# A nanobody against an EthD domain-containing protein

The starting design is a nanobody (VHH) that sets its CDR loops and part of its framework against a mostly helical surface of an EthD domain-containing protein from Diaporthales. All structures and outcomes here are computed by a structure prediction model, so real binding may differ.

Target sequence: MASTTSHVTVLYPNKEGYKFDMDYYLKKHMPLVQDKWGSFGLKQYYVTDLRGEDQPYTVTCTLVWEGGLEGFAKGVEAAGAEVMGDVSNFSSEQPLLIKGSVVGTMN

Starting nanobody: QVQLVESGGGLVQSGDSLRLSCTASGRISSGFYLGWYRQAPGKRRELVADIRKKGKINYADSVKGRFTISRDNTKDTVYLQMNSLKPEDTAVYYCNAFDVEYFINYWGKGTQVTVSS

A model of the two together, with the target as the first chain:
């Protein structure tokens, strides 16, 4: 199939006065995410630092899911509350989540 | 949109019991998980117990057999019965509603539980 891979991208808004603890995010939060969701098809993630520019978001994380979004849905059911509950430990802002299937890659 | 108010915290001795209550107001759907988290000084906020879809109950290993979560179906109220309390249970306890459909947490302001030896 052209794509059984899906992305879930987590976006942290750029609001005046925001706080974001990147060290906690990389050293504590993302290992928690991998621990809880790795067995459901989470194969890779990319954390992108957007700070220092006047952009609508400060940090994003793209989660790469093998086998489509079914694994993500199962992961959310199993541990979504725990993962999203950890957000208060590093971000003043509630993130947005967007998701979709990968329909094209470089040949 | 959802407001959560906790009560029942306090100072108790090791071995004692406490019962926490959380009353929800606003729009609570059947898709929400309802539960309790706790946070000790210098530690992560951690799940204690929640009630998930179809009434499935989940407990942290450290509280299994000692804590019981329940819900009053005629009220938007969730309870945490805490028996055989230990000093390591000392924390601020937060009521939580998690909207699984939209990935949104709602938190109460927390209630302090302190267990002296």

Numbering is sequential along each chain, not by an antibody scheme. In CDR3, F98 lies against target G80, A81 and M84, while F103 covers a hydrophobic patch of target F72, V76 and L97. Binder Y33, R52, Y37 and N105 hydrogen-bond to the target backbone at E77, A78, A81 and M84, respectively. Framework R44 hydrogen-bonds to target Y24, L47 meets target E82, and W107 rests on target G85.

Each candidate mutates the working design, meaning the best one so far.

## 1. F98T+F103V

Two CDR3 rings become small, branched side chains: F98, which contacts target G80, A81 and M84, and F103, which contacts target F72, V76 and L97. The candidate ranks worse and is dropped. The model cannot place it reliably on the target. Lost hydrophobic surface is a plausible cause, though neither mutation can be singled out.

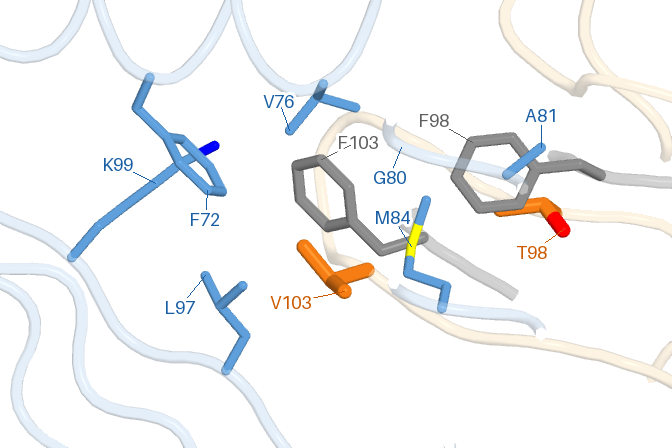
F98T+F103V near target F72, V76, M84 and L97, with old side chains in gray, new ones in orange and target residues in blue. Here and below, any dashes link polar atoms that lie close in one sampled model; the text counts only contacts that most of the models share.

## 2. Y33S

In CDR1, Y33 hydrogen-bonds to the backbone of target E77 and leans on A81. With serine there, the ranking is about the same, and the working design stays. S33 only grazes A81. Binder K54 gains contact with target E77, while binder R44 loses its hydrogen bond to Y24. Either the tyrosine contributes little or these shifts offset its loss.

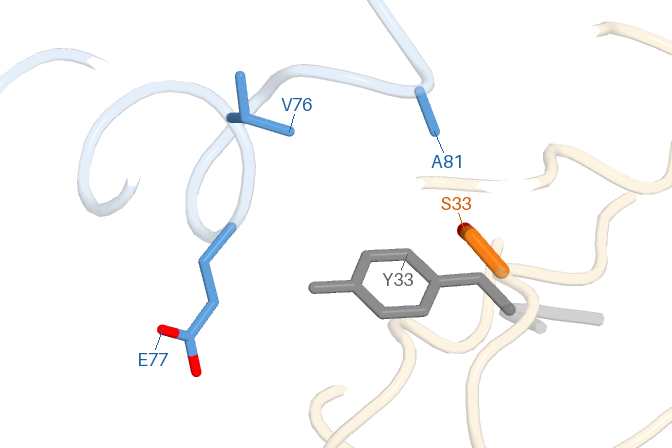
Y33S beside target V76, E77 and A81.

## 3. N105D

Binder N105 touches target M84 and hydrogen-bonds to its backbone. Changing it to aspartate is predicted to weaken binding, so asparagine stays. No dependable binding pose emerges. Aspartate cannot donate a hydrogen bond as the amide can, and its charge may be costly beside a nonpolar methionine.

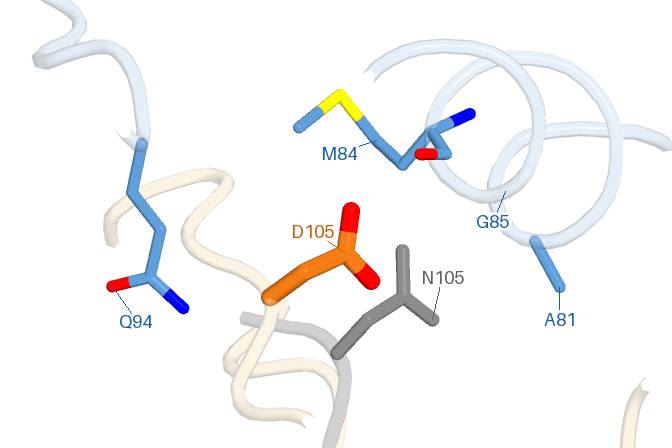
N105D with target A81, M84, G85 and Q94.

## 4. F98Y

This mutation adds a hydroxyl to the binder ring lying against target G80, A81 and M84. It ranks worse and is set aside. The nanobody's placement becomes uncertain, perhaps because this nonpolar spot offers the hydroxyl neither room nor a partner.

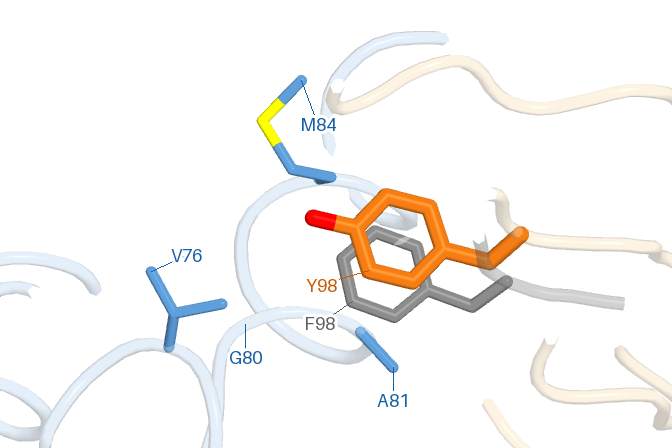
F98Y facing target V76, G80, A81 and M84.

## 5. F98P

Proline replaces the same phenylalanine opposite target G80, A81 and M84. Predicted binding weakens, and F98 is retained. There is no trustworthy complex to inspect, but proline reaches less far and may also distort the backbone at the base of CDR3.

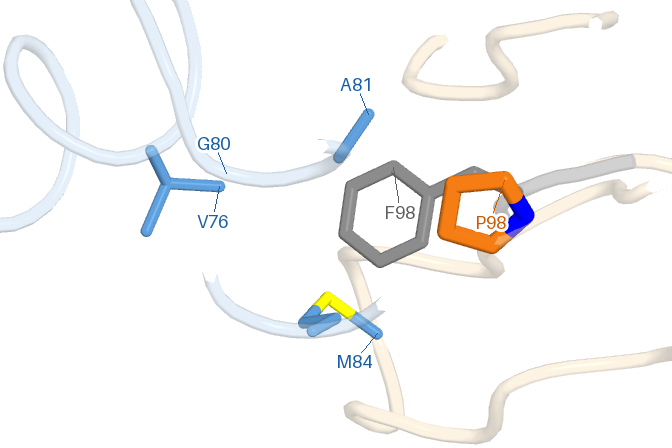
F98P alongside target V76, G80, A81 and M84.

## 6. V100F

V100 in CDR3, which only brushes target V76, becomes phenylalanine. The candidate ranks below the working design and is not kept. The model finds no convincing arrangement for it; a ring may simply be too bulky at this point in the loop.

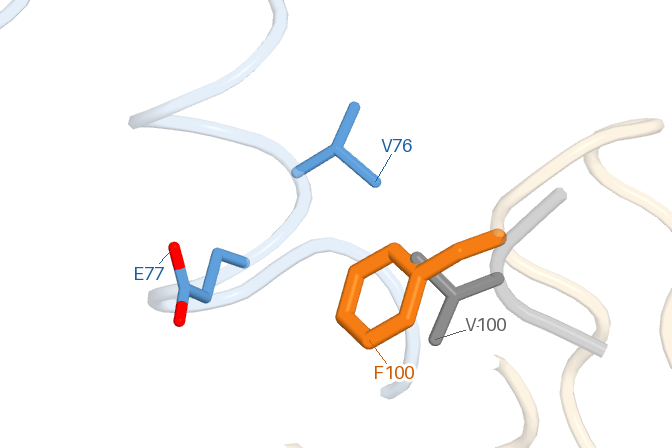
V100F near target V76 and E77.

## 7. Y33F+F103D

Binder Y33, which touches target A81 and bonds to the E77 backbone, loses its hydroxyl. Binder F103, on target F72, V76 and L97, becomes aspartate. Together they rank worse and are discarded. The pose is unresolved. A charge against the hydrophobic patch could be responsible, but this candidate does not separate the mutations.

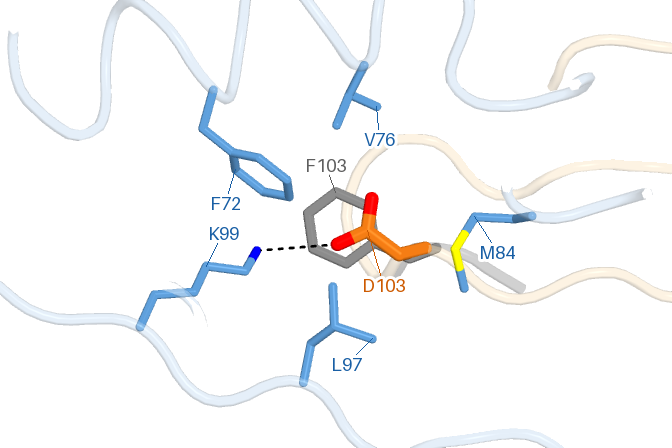
F103D with target F72, V76, M84, L97 and K99.

## 8. N58H+F98P

N58 in CDR2 has only marginal contact with target E82, while binder F98 sits on G80, A81 and M84. Substituting histidine and proline is predicted to weaken binding, leaving the working design unchanged. No reliable pose results. F98P already ranks worse alone and may account for this, so the histidine's effect remains unknown.

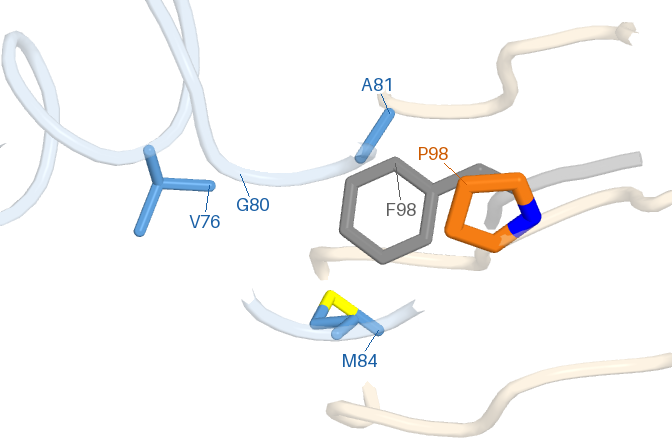
F98P opposite target V76, G80, A81 and M84.

## 9. F98W

Tryptophan takes the place of binder F98 over target G80, A81 and M84. This candidate ranks better and becomes the working design. W98 keeps those contacts and also reaches target V76. Elsewhere, binder Y33 loses its hydrogen bond to E77, and binder N105 loses both its bond and its packing with M84.

Glycine has no side chain, so G80 probably leaves a shallow hollow on the helix. The broad indole may cover it well enough to outweigh the losses.

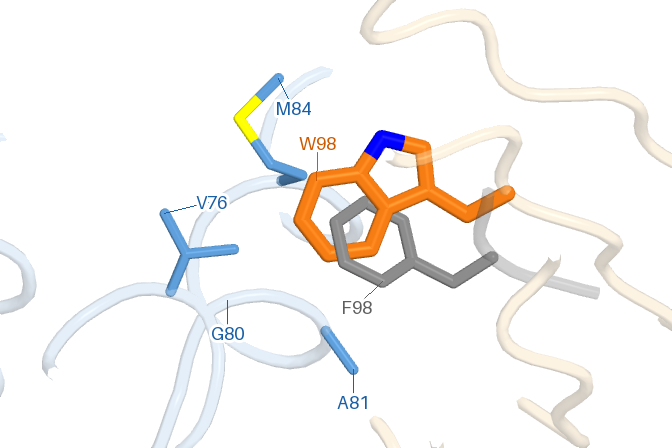
F98W against target V76, G80, A81 and M84.

## 10. I104M

I104 in CDR3 makes glancing contact with target Q94. Methionine here ranks worse than the W98 working design, so isoleucine stays. M104 touches Q94 just as lightly, and the contacts do not explain the difference.

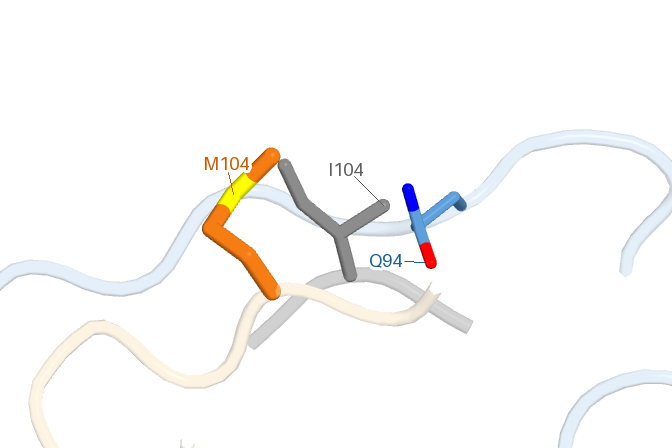
I104M next to target Q94.

## 11. F103L

In the working design, binder F103 rests against target F72, M84 and L97. Replacing it with leucine ranks far worse, and the mutation is dropped. The model no longer settles on a binding pose. Hydrophobic character alone seems insufficient here; leucine's particular shape may fit poorly.

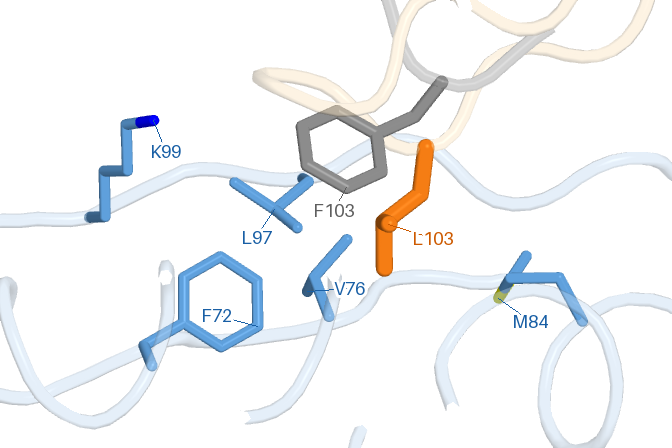
F103L among target F72, V76, M84, L97 and K99.

## 12. I104Q+N105L

Binder I104 skims target Q94, and binder N105 now hydrogen-bonds to Q94 through its own backbone. Glutamine and leucine at these positions are predicted to weaken binding, and neither is carried forward. Q104 still skims Q94, while L105 keeps the backbone bond and adds contact with target M84. These contacts do not account for the decline, which could come from either mutation.

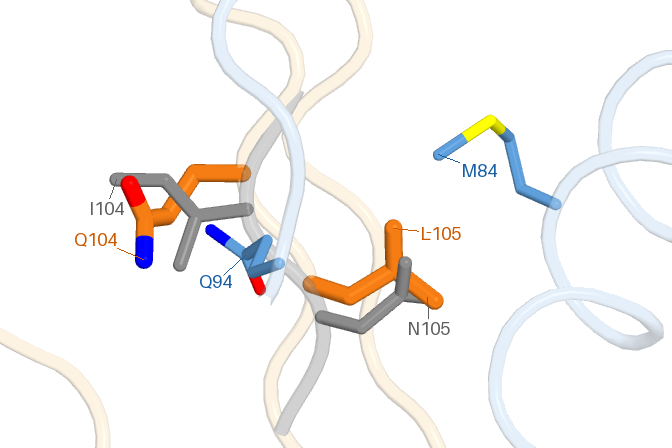
I104Q+N105L beside target M84 and Q94.

## 13. W98S

Binder W98, spanning target V76, G80, A81 and M84, shrinks to serine. The result ranks far worse, so tryptophan remains. The nanobody cannot be placed with confidence. A small polar side chain presumably leaves this face of the helix uncovered, removing a central anchor.

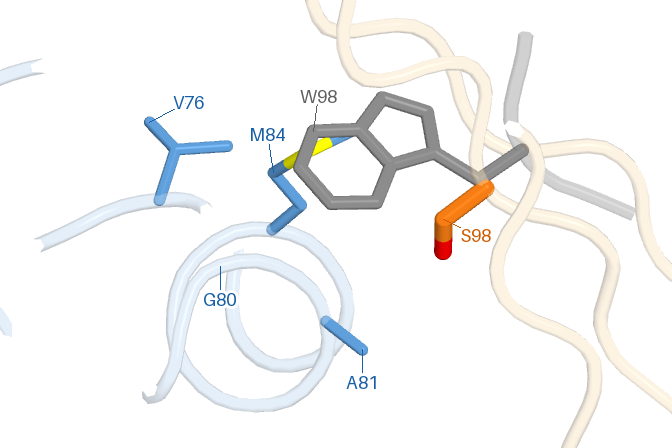
W98S with target V76, G80, A81 and M84.

## 14. Y33F

With W98 present, binder Y33 only lightly touches target V76 and E77. Removing its hydroxyl is predicted to strengthen binding, and Y33F joins the working design. F33 settles against E77. The hydroxyl had already lost its bond to the target, so the ring may sit more easily without it. This hints that F103D was the liability in candidate 7, although that design lacked W98.

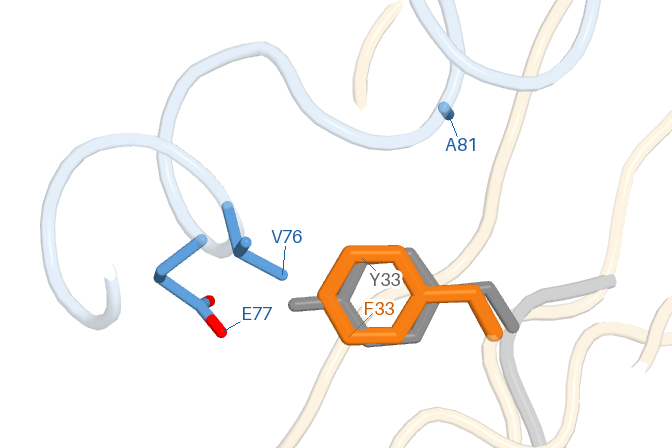
Y33F near target V76, E77 and A81.

## 15. F103N

Binder F103, now contacting target F72 and L97, becomes a small polar asparagine. The ranking is essentially unchanged, and the working design keeps F103. N103 gives up F72 but stays against L97 and hydrogen-bonds to the backbone of target P95. That bond, which a leucine side chain cannot make, may compensate for the missing ring.

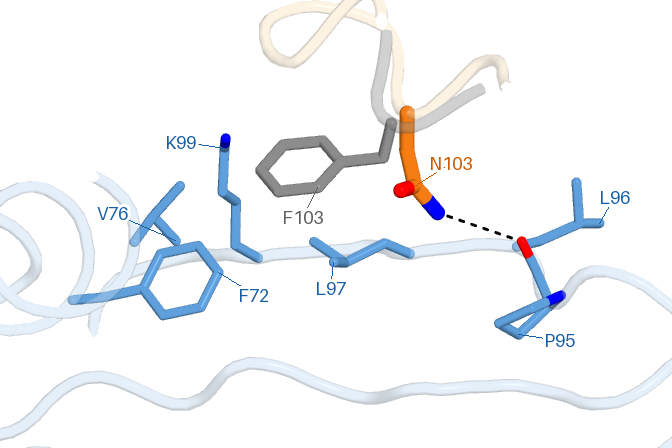
F103N with target F72, V76, P95, L96, L97 and K99.

## 16. F103W+N105V

Binder F103, against target F72 and L97, grows to tryptophan, while binder N105, whose backbone bonds to target Q94, becomes valine. The pair ranks better and is adopted. W103 lies on target M84 and L97, V105 meets M84 and Q94, and binder V100 now presses against V76. More nonpolar cover around M84 is a likely reason, though the credit cannot be divided between the mutations.

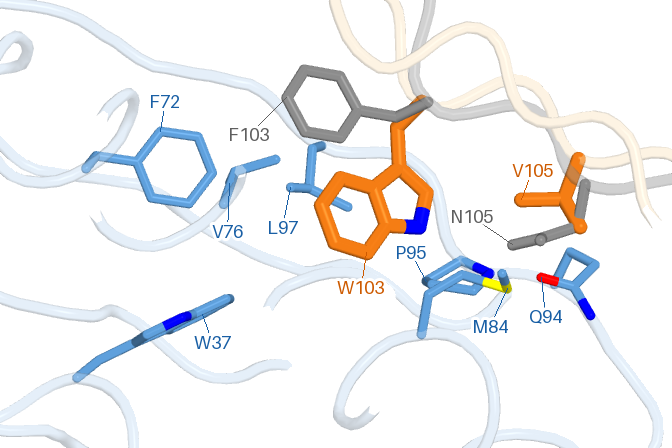
F103W+N105V among target W37, F72, V76, M84, Q94 and L97.

## The final design and what the target favors

The best design overall is candidate 16, carrying Y33F+F98W+F103W+N105V. It ranks far better than the start, and its predicted interface is moderately confident.

Final nanobody: QVQLVESGGGLVQSGDSLRLSCTASGRISSGFFLGWYRQAPGKRRELVADIRKKGKINYADSVKGRFTISRDNTKDTVYLQMNSLKPEDTAVYYCNAWDVEYWIVYWGKGTQVTVSS

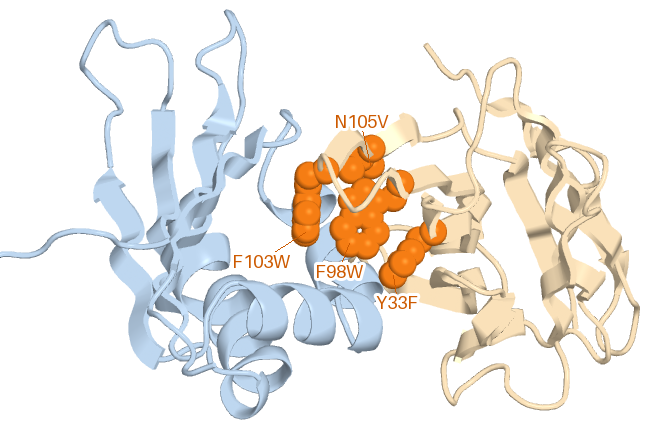
The whole final complex, with the target in pale blue, the binder in pale orange and side chains that differ from the start as orange spheres.

The predictions favor broad nonpolar cover over target V76, G80, M84 and L97. Binder position 98 shows the clearest preference: tryptophan leads phenylalanine, while tyrosine, proline and serine all lose ground. W103 and V105 are favored as a pair around M84, though position 103 also tolerates an asparagine that bonds to the target backbone. Alongside W98, phenylalanine is preferred to tyrosine at binder position 33.

Hydrogen bonds surround this core in the final model. Binder Y37 bonds to the target backbone at A81, and R52 at E77 and A78, while the backbones of binder R45 and E101 reach target N89 and K99. These binder positions are untested, so the case for keeping them rests on their modelled contacts.

The predictions argue against shrinking binder position 98, and against phenylalanine at 100, leucine at 103, methionine at 104 and aspartate at 105. Valine and aspartate at 103 are also suspect, but appear only in paired mutations.